Client: My starting design is a 75-residue minibinder against a DUF4019 domain-containing protein from an unclassified Sphingomonas. How does it sit?

Target: MRGWAMAKWAAMFGALALAGCSACEDVPLANKAIDRFHAALNAGQFDPIYAGSAKDMKETTPQPRLVALLAAVHRKLGTFRSGASVGWNDNINPAGHFITINYQAKYEHGPAAENFVYRIDDGHAVLAGYHVNADALILG

Starting binder: GWRVRVEIEDLGDGRWTIVLEARNDDAPPDRPNQMRITIDIDAADESEDEARAYVEEEAADRRRDFLAFIREAAA

The two are predicted to dock like this:
Amino acid sequence: MRGWAMAKWAAMFGALALAGCSACEDVPLANKAIDRFHAALNAGQFDPIYAGSAKDMKETTPQPRLVALLAAVHRKLGTFRSGASVGWNDNINPAGHFITINYQAKYEHGPAAENFVYRIDDGHAVLAGYHVNADALILG
Amino acid sequence: GWRVRVEIEDLGDGRWTIVLEARNDDAPPDRPNQMRITIDIDAADESEDEARAYVEEEAADRRRDFLAFIREAAA
């Protein structure tokens, strides 16, 4: 067996140990993180959502911008009621391991299409991106 | 049912992408109708032949596991 060749590939391509069944673990982790996100949103705890976010989020999104968006979601859409993941993309690359979740949410005042990006870091899903589309946010 | 595709993309500068994707037009509205794994590989420091061999082996291994995952999800 050529063990040195395997060590070379592992070092060059990073931790590809997430191969095989990575989605089996990543999707449940992301879904639990989405539940925590919506609980914090319902509680009006916007700054804590940002504080717990990944460096990827903090490098691209100023805190006031995310907090203002979350406050608008909370004010205009009301209480989050329920939702489901309707698709996902598990991305593995040298810069990191990310899972994107397409999520259909039902809020008190209407539906919303939410897109979550989580960095997977040692078995933890850490918020790296958030986008939302809802008629209630636009039509007022 | 689930339709599956596997693609290898040679980006031409030592970078490669493996895409595994499954779609199901018949999925219930409260369950996934699309699942995707994307693996980005940087092999700029390797010969093209070595990089291609690695990427092809990785794609084959990942395809096998993805099909097993899809089969379990469909059950």
């Amino acid at each position: 067996m050529r063990g040195w060749a395997m060590a070379k590939w592992a070092a060059m391509f990073g931790a590809l140990a997430l191969a095989g069944c990575s989605a089996c673990e990543d999707v449940p982790l992301a879904n639990k993180a989405i539940d925590r996100f919506h609980a914090a949103l319902n509680a009006g705890q916007f700054d804590p959502i940002y504080a717990g976010s990944a460096k990827d989020m903090k490098e691209t999104t100023p805190q006031p911008r995310l907090v203002a968006l979350l406050a608008a979601v909370h004010r205009k859409l009301g209480t989050f009621r329920s939702g489901a993941s309707v698709g996902w993309n598990d991305n593995i690359n040298p810069a990191g391991h990310f899972i994107t979740i397409n999520y259909q949410a039902k809020y008190e005042h209407g539906p919303a299409a939410e897109n979550f990006v989580y960095r997977i870091d040692d078995g933890h899903a850490v918020l790296a991106g958030y986008h939302v589309n809802a008629d209630a946010l636009i039509l007022g | 049912g689930w339709r599956v595709r596997v693609e290898i993309e040679d980006l031409g500068d030592g970078r490669w992408t493996i895409v595994l994707e499954a779609r199901n037009d018949d999925a219930p509205p409260d369950r996934p109708n699309q699942m995707r794994i994307t693996i980005d590989i940087d092999a700029a420091d390797e010969s093209e032949d070595e990089a291609r061999a690695y990427v092809e082996e990785e794609a084959a291994d990942r395809r096998r596991d993805f099909l097993a995952f899809i089969r379990e999800a469909a059950a």

Consultant: All structures and binding effects here are computed, not observed. The binder's third strand pairs through backbone hydrogen bonds with the target strand around W88 to I92. Binder I41, A43, E46 and Y54 meet the target's helical W9/M12/F13 patch, while binder F69 rests against target A23, C24 and W88.

Client: Binder N33 and D40 make backbone bonds to target V86 and I92, and I41 touches F13. How would you tag N33→D + D40→Q + I41→Y: better, worse or tie?

Consultant: A predicted tie. The backbone bonds persist, Q40 reaches target P94 and Y41 adds W9, without evident benefit.

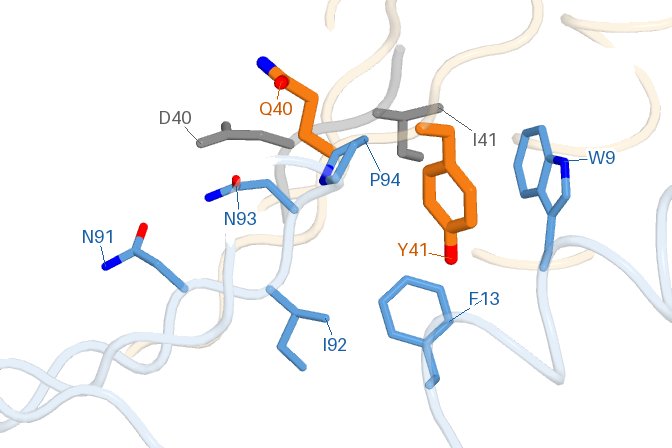
D40→Q and I41→Y near target W9, F13, I92 and P94, with old side chains gray, new ones orange and target residues blue. Throughout, dashed lines are the polar contacts of just the one model drawn; the text follows the consensus of the predictions, so the two can differ.

Client: Near N33's bond, binder R31 grazes target S85 and V86; D65 grazes G20. Is R31→I + N33→L + D65→E favourable or unfavourable?

Consultant: Strongly unfavourable in the prediction, with no reliable placement on the target. Losing polar loop residues may unsettle the strand's approach, but no substitution is isolated.

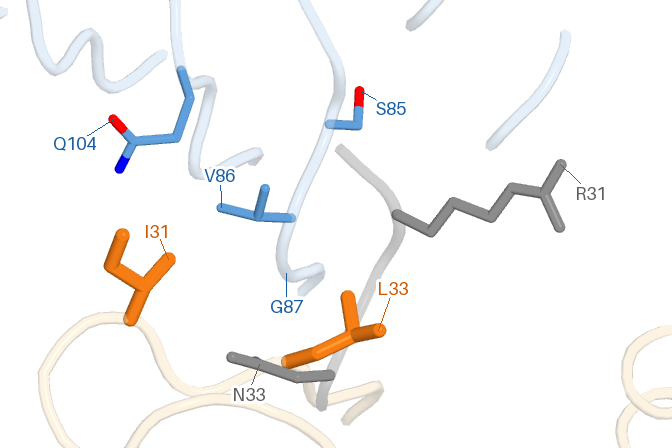
R31→I and N33→L beside target S85, V86 and G87.

Client: Binder R36 bonds by its backbone to target W88 and D90 and lies against N89. Does R36→L strengthen or weaken binding?

Consultant: It is predicted to weaken it. L36 keeps those contacts, so they don't explain the loss. Arginine's long, polar side chain may suit the surface around N89 better.

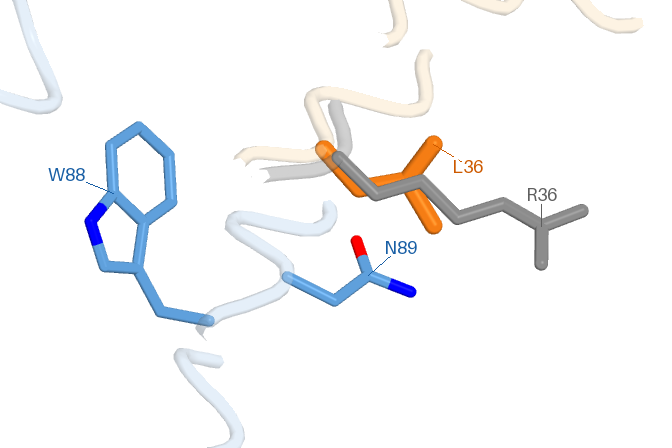
R36→L beside target W88 and N89.

Client: Binder T38 hydrogen-bonds to target N89, touches N91 and pairs with the D90 and I92 backbone. Would you expect T38→Q to help?

Consultant: Yes, it should help, and it becomes the running best. Q38 keeps only the backbone bonds, while binder I37 gains target W88 and E46 gains F13. Dropping threonine's branch may let the strand settle better.

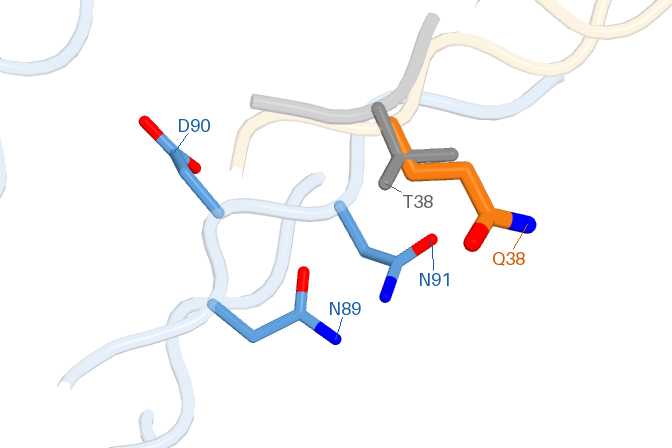
T38→Q beside target N89, D90 and N91.

Client: Binder loop residue P32 only skims target S85, V86 and G87. How does P32→I rate?

Consultant: Better, by prediction, so it joins Q38 in the running best. I32 sits against V86 and G87, and binder N33 gains a further hydrogen bond to V86's backbone. Hydrophobic contact and release from proline's constraint probably secure this end of the pairing.

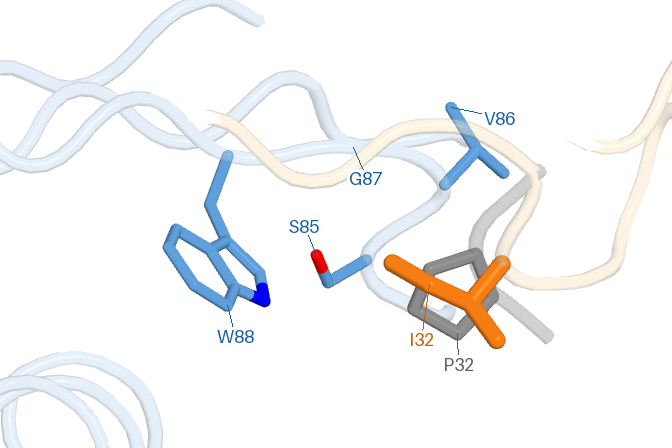
P32→I beside target S85 to W88.

Client: Binder D30 brushes target A84 and V86. Is D30→G favourable?

Consultant: It looks neutral in the model. G30 stays peripheral, so the acid seems dispensable, although N33's extra bond and E46's contact with target F13 lapse.

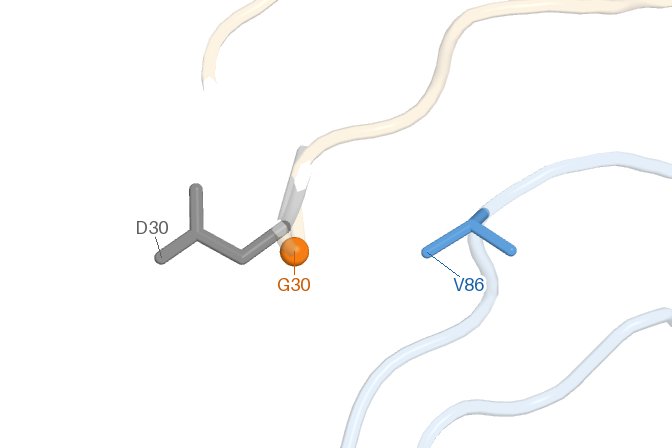
D30→G near target V86.

Client: Binder N33 bonds to target V86, E50 grazes W9, and E57 grazes A5 and W9. Does N33→S + E50→F + E57→H strengthen or weaken binding?

Consultant: It is predicted to weaken it greatly. The binder shifts: F50 meets W9, but S33 touches W88 instead of bonding to V86, and binder A43 and E46 leave F13. Losing the V86 anchor is a plausible cause, though the substitutions can't be separated.

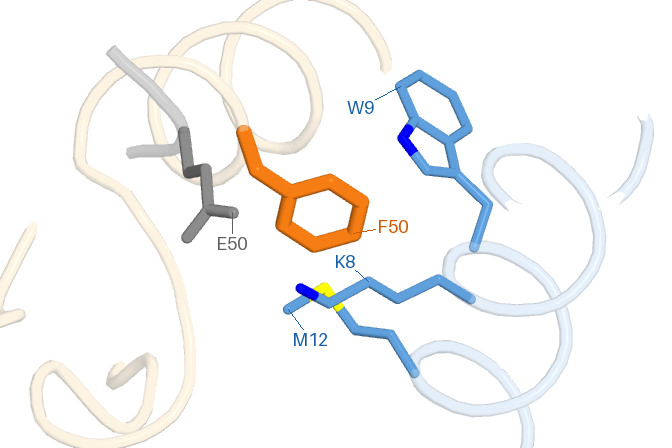
E50→F near target K8, W9 and M12.

Client: Binder D30 skims target A84 and V86, Q34 pairs with W88's backbone, and F69 touches C24 and W88. Should D30→E + Q34→F + F69→Y help?

Consultant: Yes, it should, and all three enter the running best. E30 remains marginal, F34 keeps the backbone bond while lying against G87 and W88, and Y69 adds C21 and A23. Fuller aromatic packing around W88 may explain it, but no single substitution can take the credit.

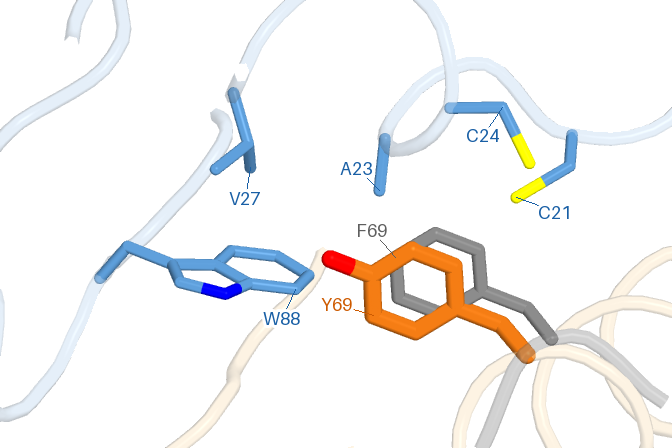
F69→Y among target C21, A23, C24, V27 and W88.

Client: Binder R5, on the first strand, has no lasting target contact. What's the tag for R5→E?

Consultant: A computed tie. E5 also stays clear, which probably makes its charge unimportant, though binder F34 loses its packing against target W88.

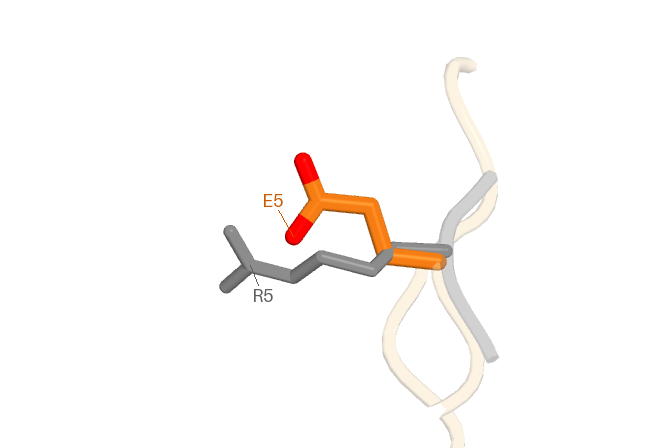
R5→E, with no target residue close enough to draw.

Client: Binder P28 makes no regular contact, N33 bonds to target V86, and R36 meets W88, N89 and D90. Is P28→R + N33→S + R36→Q favourable or unfavourable?

Consultant: Predicted to be very unfavourable, leaving no trustworthy bound arrangement. Replacing N33 and R36 may undermine the strand pairing, and removing proline could loosen the loop.

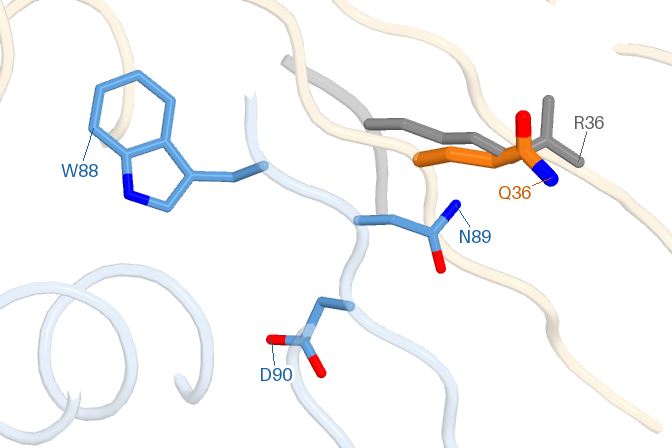
R36→Q beside target W88, N89 and D90.

Client: Binder D61, in the helix, has no consistent target partner. Does D61→S strengthen binding?

Consultant: Predicted binding stays about the same. S61 finds no partner either, so this position seems to contribute little.

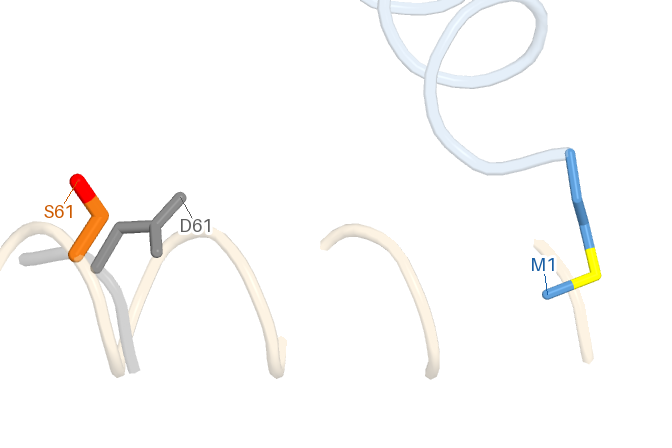
D61→S with target M1.

Client: Binder E46 rests on target M12 and F13. Would you expect E46→L to help?

Consultant: No, predicted engagement seems unaffected. L46 merely brushes W9, suggesting that this loop's hold on the patch is easily spared.

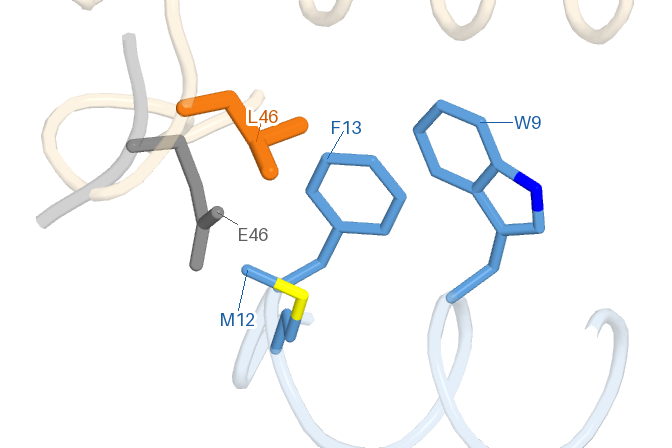
E46→L near target W9, M12 and F13.

Client: Binder D42, late in the pairing strand, grazes target P94. Better, worse or tie for D42→P?

Consultant: A tie in the prediction. P42 contacts F13 and P94, binder A44 meets W9, and E46 forms a salt bridge with K8. But A43 and E46 leave F13, so gains and losses may cancel.

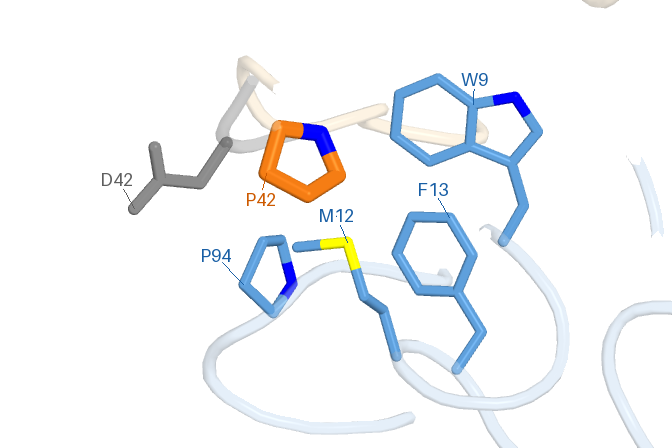
D42→P near target W9, M12, F13 and P94.

Client: Binder R71, in the helix, has no stable contact with the target. Is R71→A favourable?

Consultant: It is modelled as neutral, probably because A71 is equally uninvolved. Binder F34's packing on target W88 and E46's on F13 drop out without apparent cost.

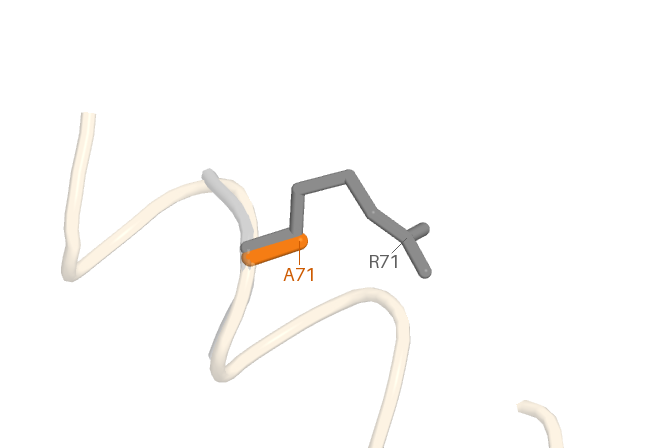
R71→A, with no target residue near enough to show.

Client: Binder E30 skims target A84 and V86, R31 skims V86, and D65 skims G20 and C21. Does E30→K + R31→Q + D65→A strengthen or weaken binding?

Consultant: It is predicted to weaken it. Q31 and A65 remain marginal, while K30 lands near target K106. Binder E46 gains K8 and W9, but it and A43 lose F13. Since glycine is tolerated at 30, repulsion between the lysines is a likelier explanation than the missing acid, though it isn't tested alone.

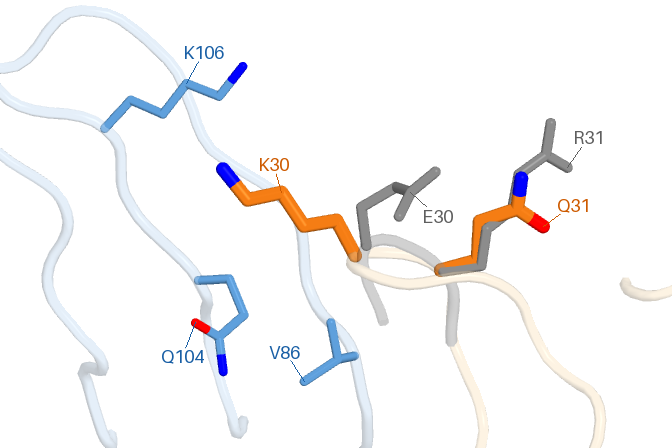
E30→K and R31→Q near target V86, Q104 and K106.

Client: Binder D40 meets target I92 and N93, D42 grazes P94, and Y54 lies on W9 and F13. Should D40→M + D42→I + Y54→L help?

Consultant: No, modelled engagement is about unchanged. M40 and I42 both contact P94, but the binder shifts, L54 moves to target A7, and A43 and E46 leave F13. The added packing may simply offset what is lost.

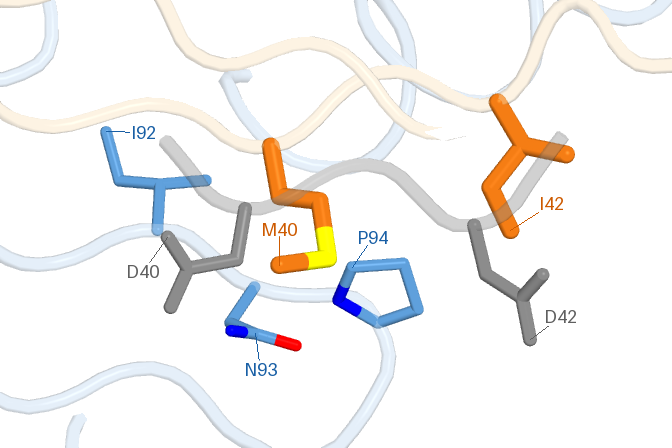
D40→M and D42→I beside target I92, N93 and P94.

Client: Which design comes out best overall?

Consultant: The one carrying D30→E + P32→I + Q34→F + T38→Q + F69→Y. Its predicted binding is far better than the starting design's, and its interface is modelled with confidence.

Final binder: GWRVRVEIEDLGDGRWTIVLEARNDDAPPERINFMRIQIDIDAADESEDEARAYVEEEAADRRRDFLAYIREAAA

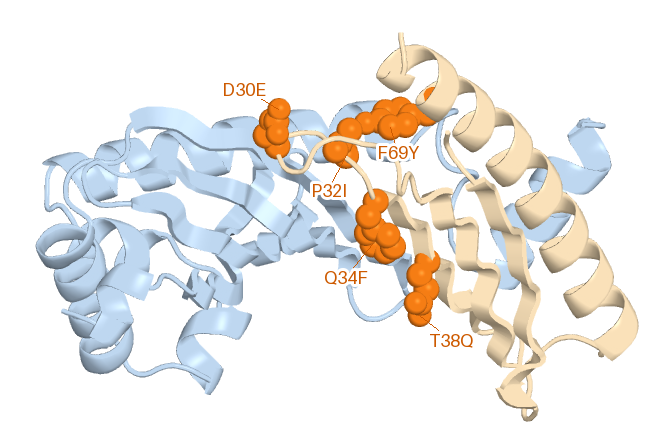
The final complex, with the target pale blue, the binder pale orange and side chains that differ from the start as orange spheres.

Client: So what does this target want from a binder?

Consultant: The predictions favor backbone pairing between binder positions 33 to 40 and target V86 to I92. Along that edge they prefer hydrophobic isoleucine over proline at 32, arginine over leucine at 36, and glutamine over threonine at 38. Target W88 is surrounded by binder F34, M35, I37 and Y69, though the aromatic choices at 34 and 69 are supported only as part of a group.

At binder 33 they favor keeping asparagine, with aspartate apparently tolerated. Every variant with serine or leucine there fares far worse, always alongside other substitutions. A positive charge at 30, near target K106, also looks best avoided. Extra hydrophobic residues toward target W9, F13 and P94 bring no predicted gain in these variants, and binder positions 5, 61 and 71 appear tolerant of change.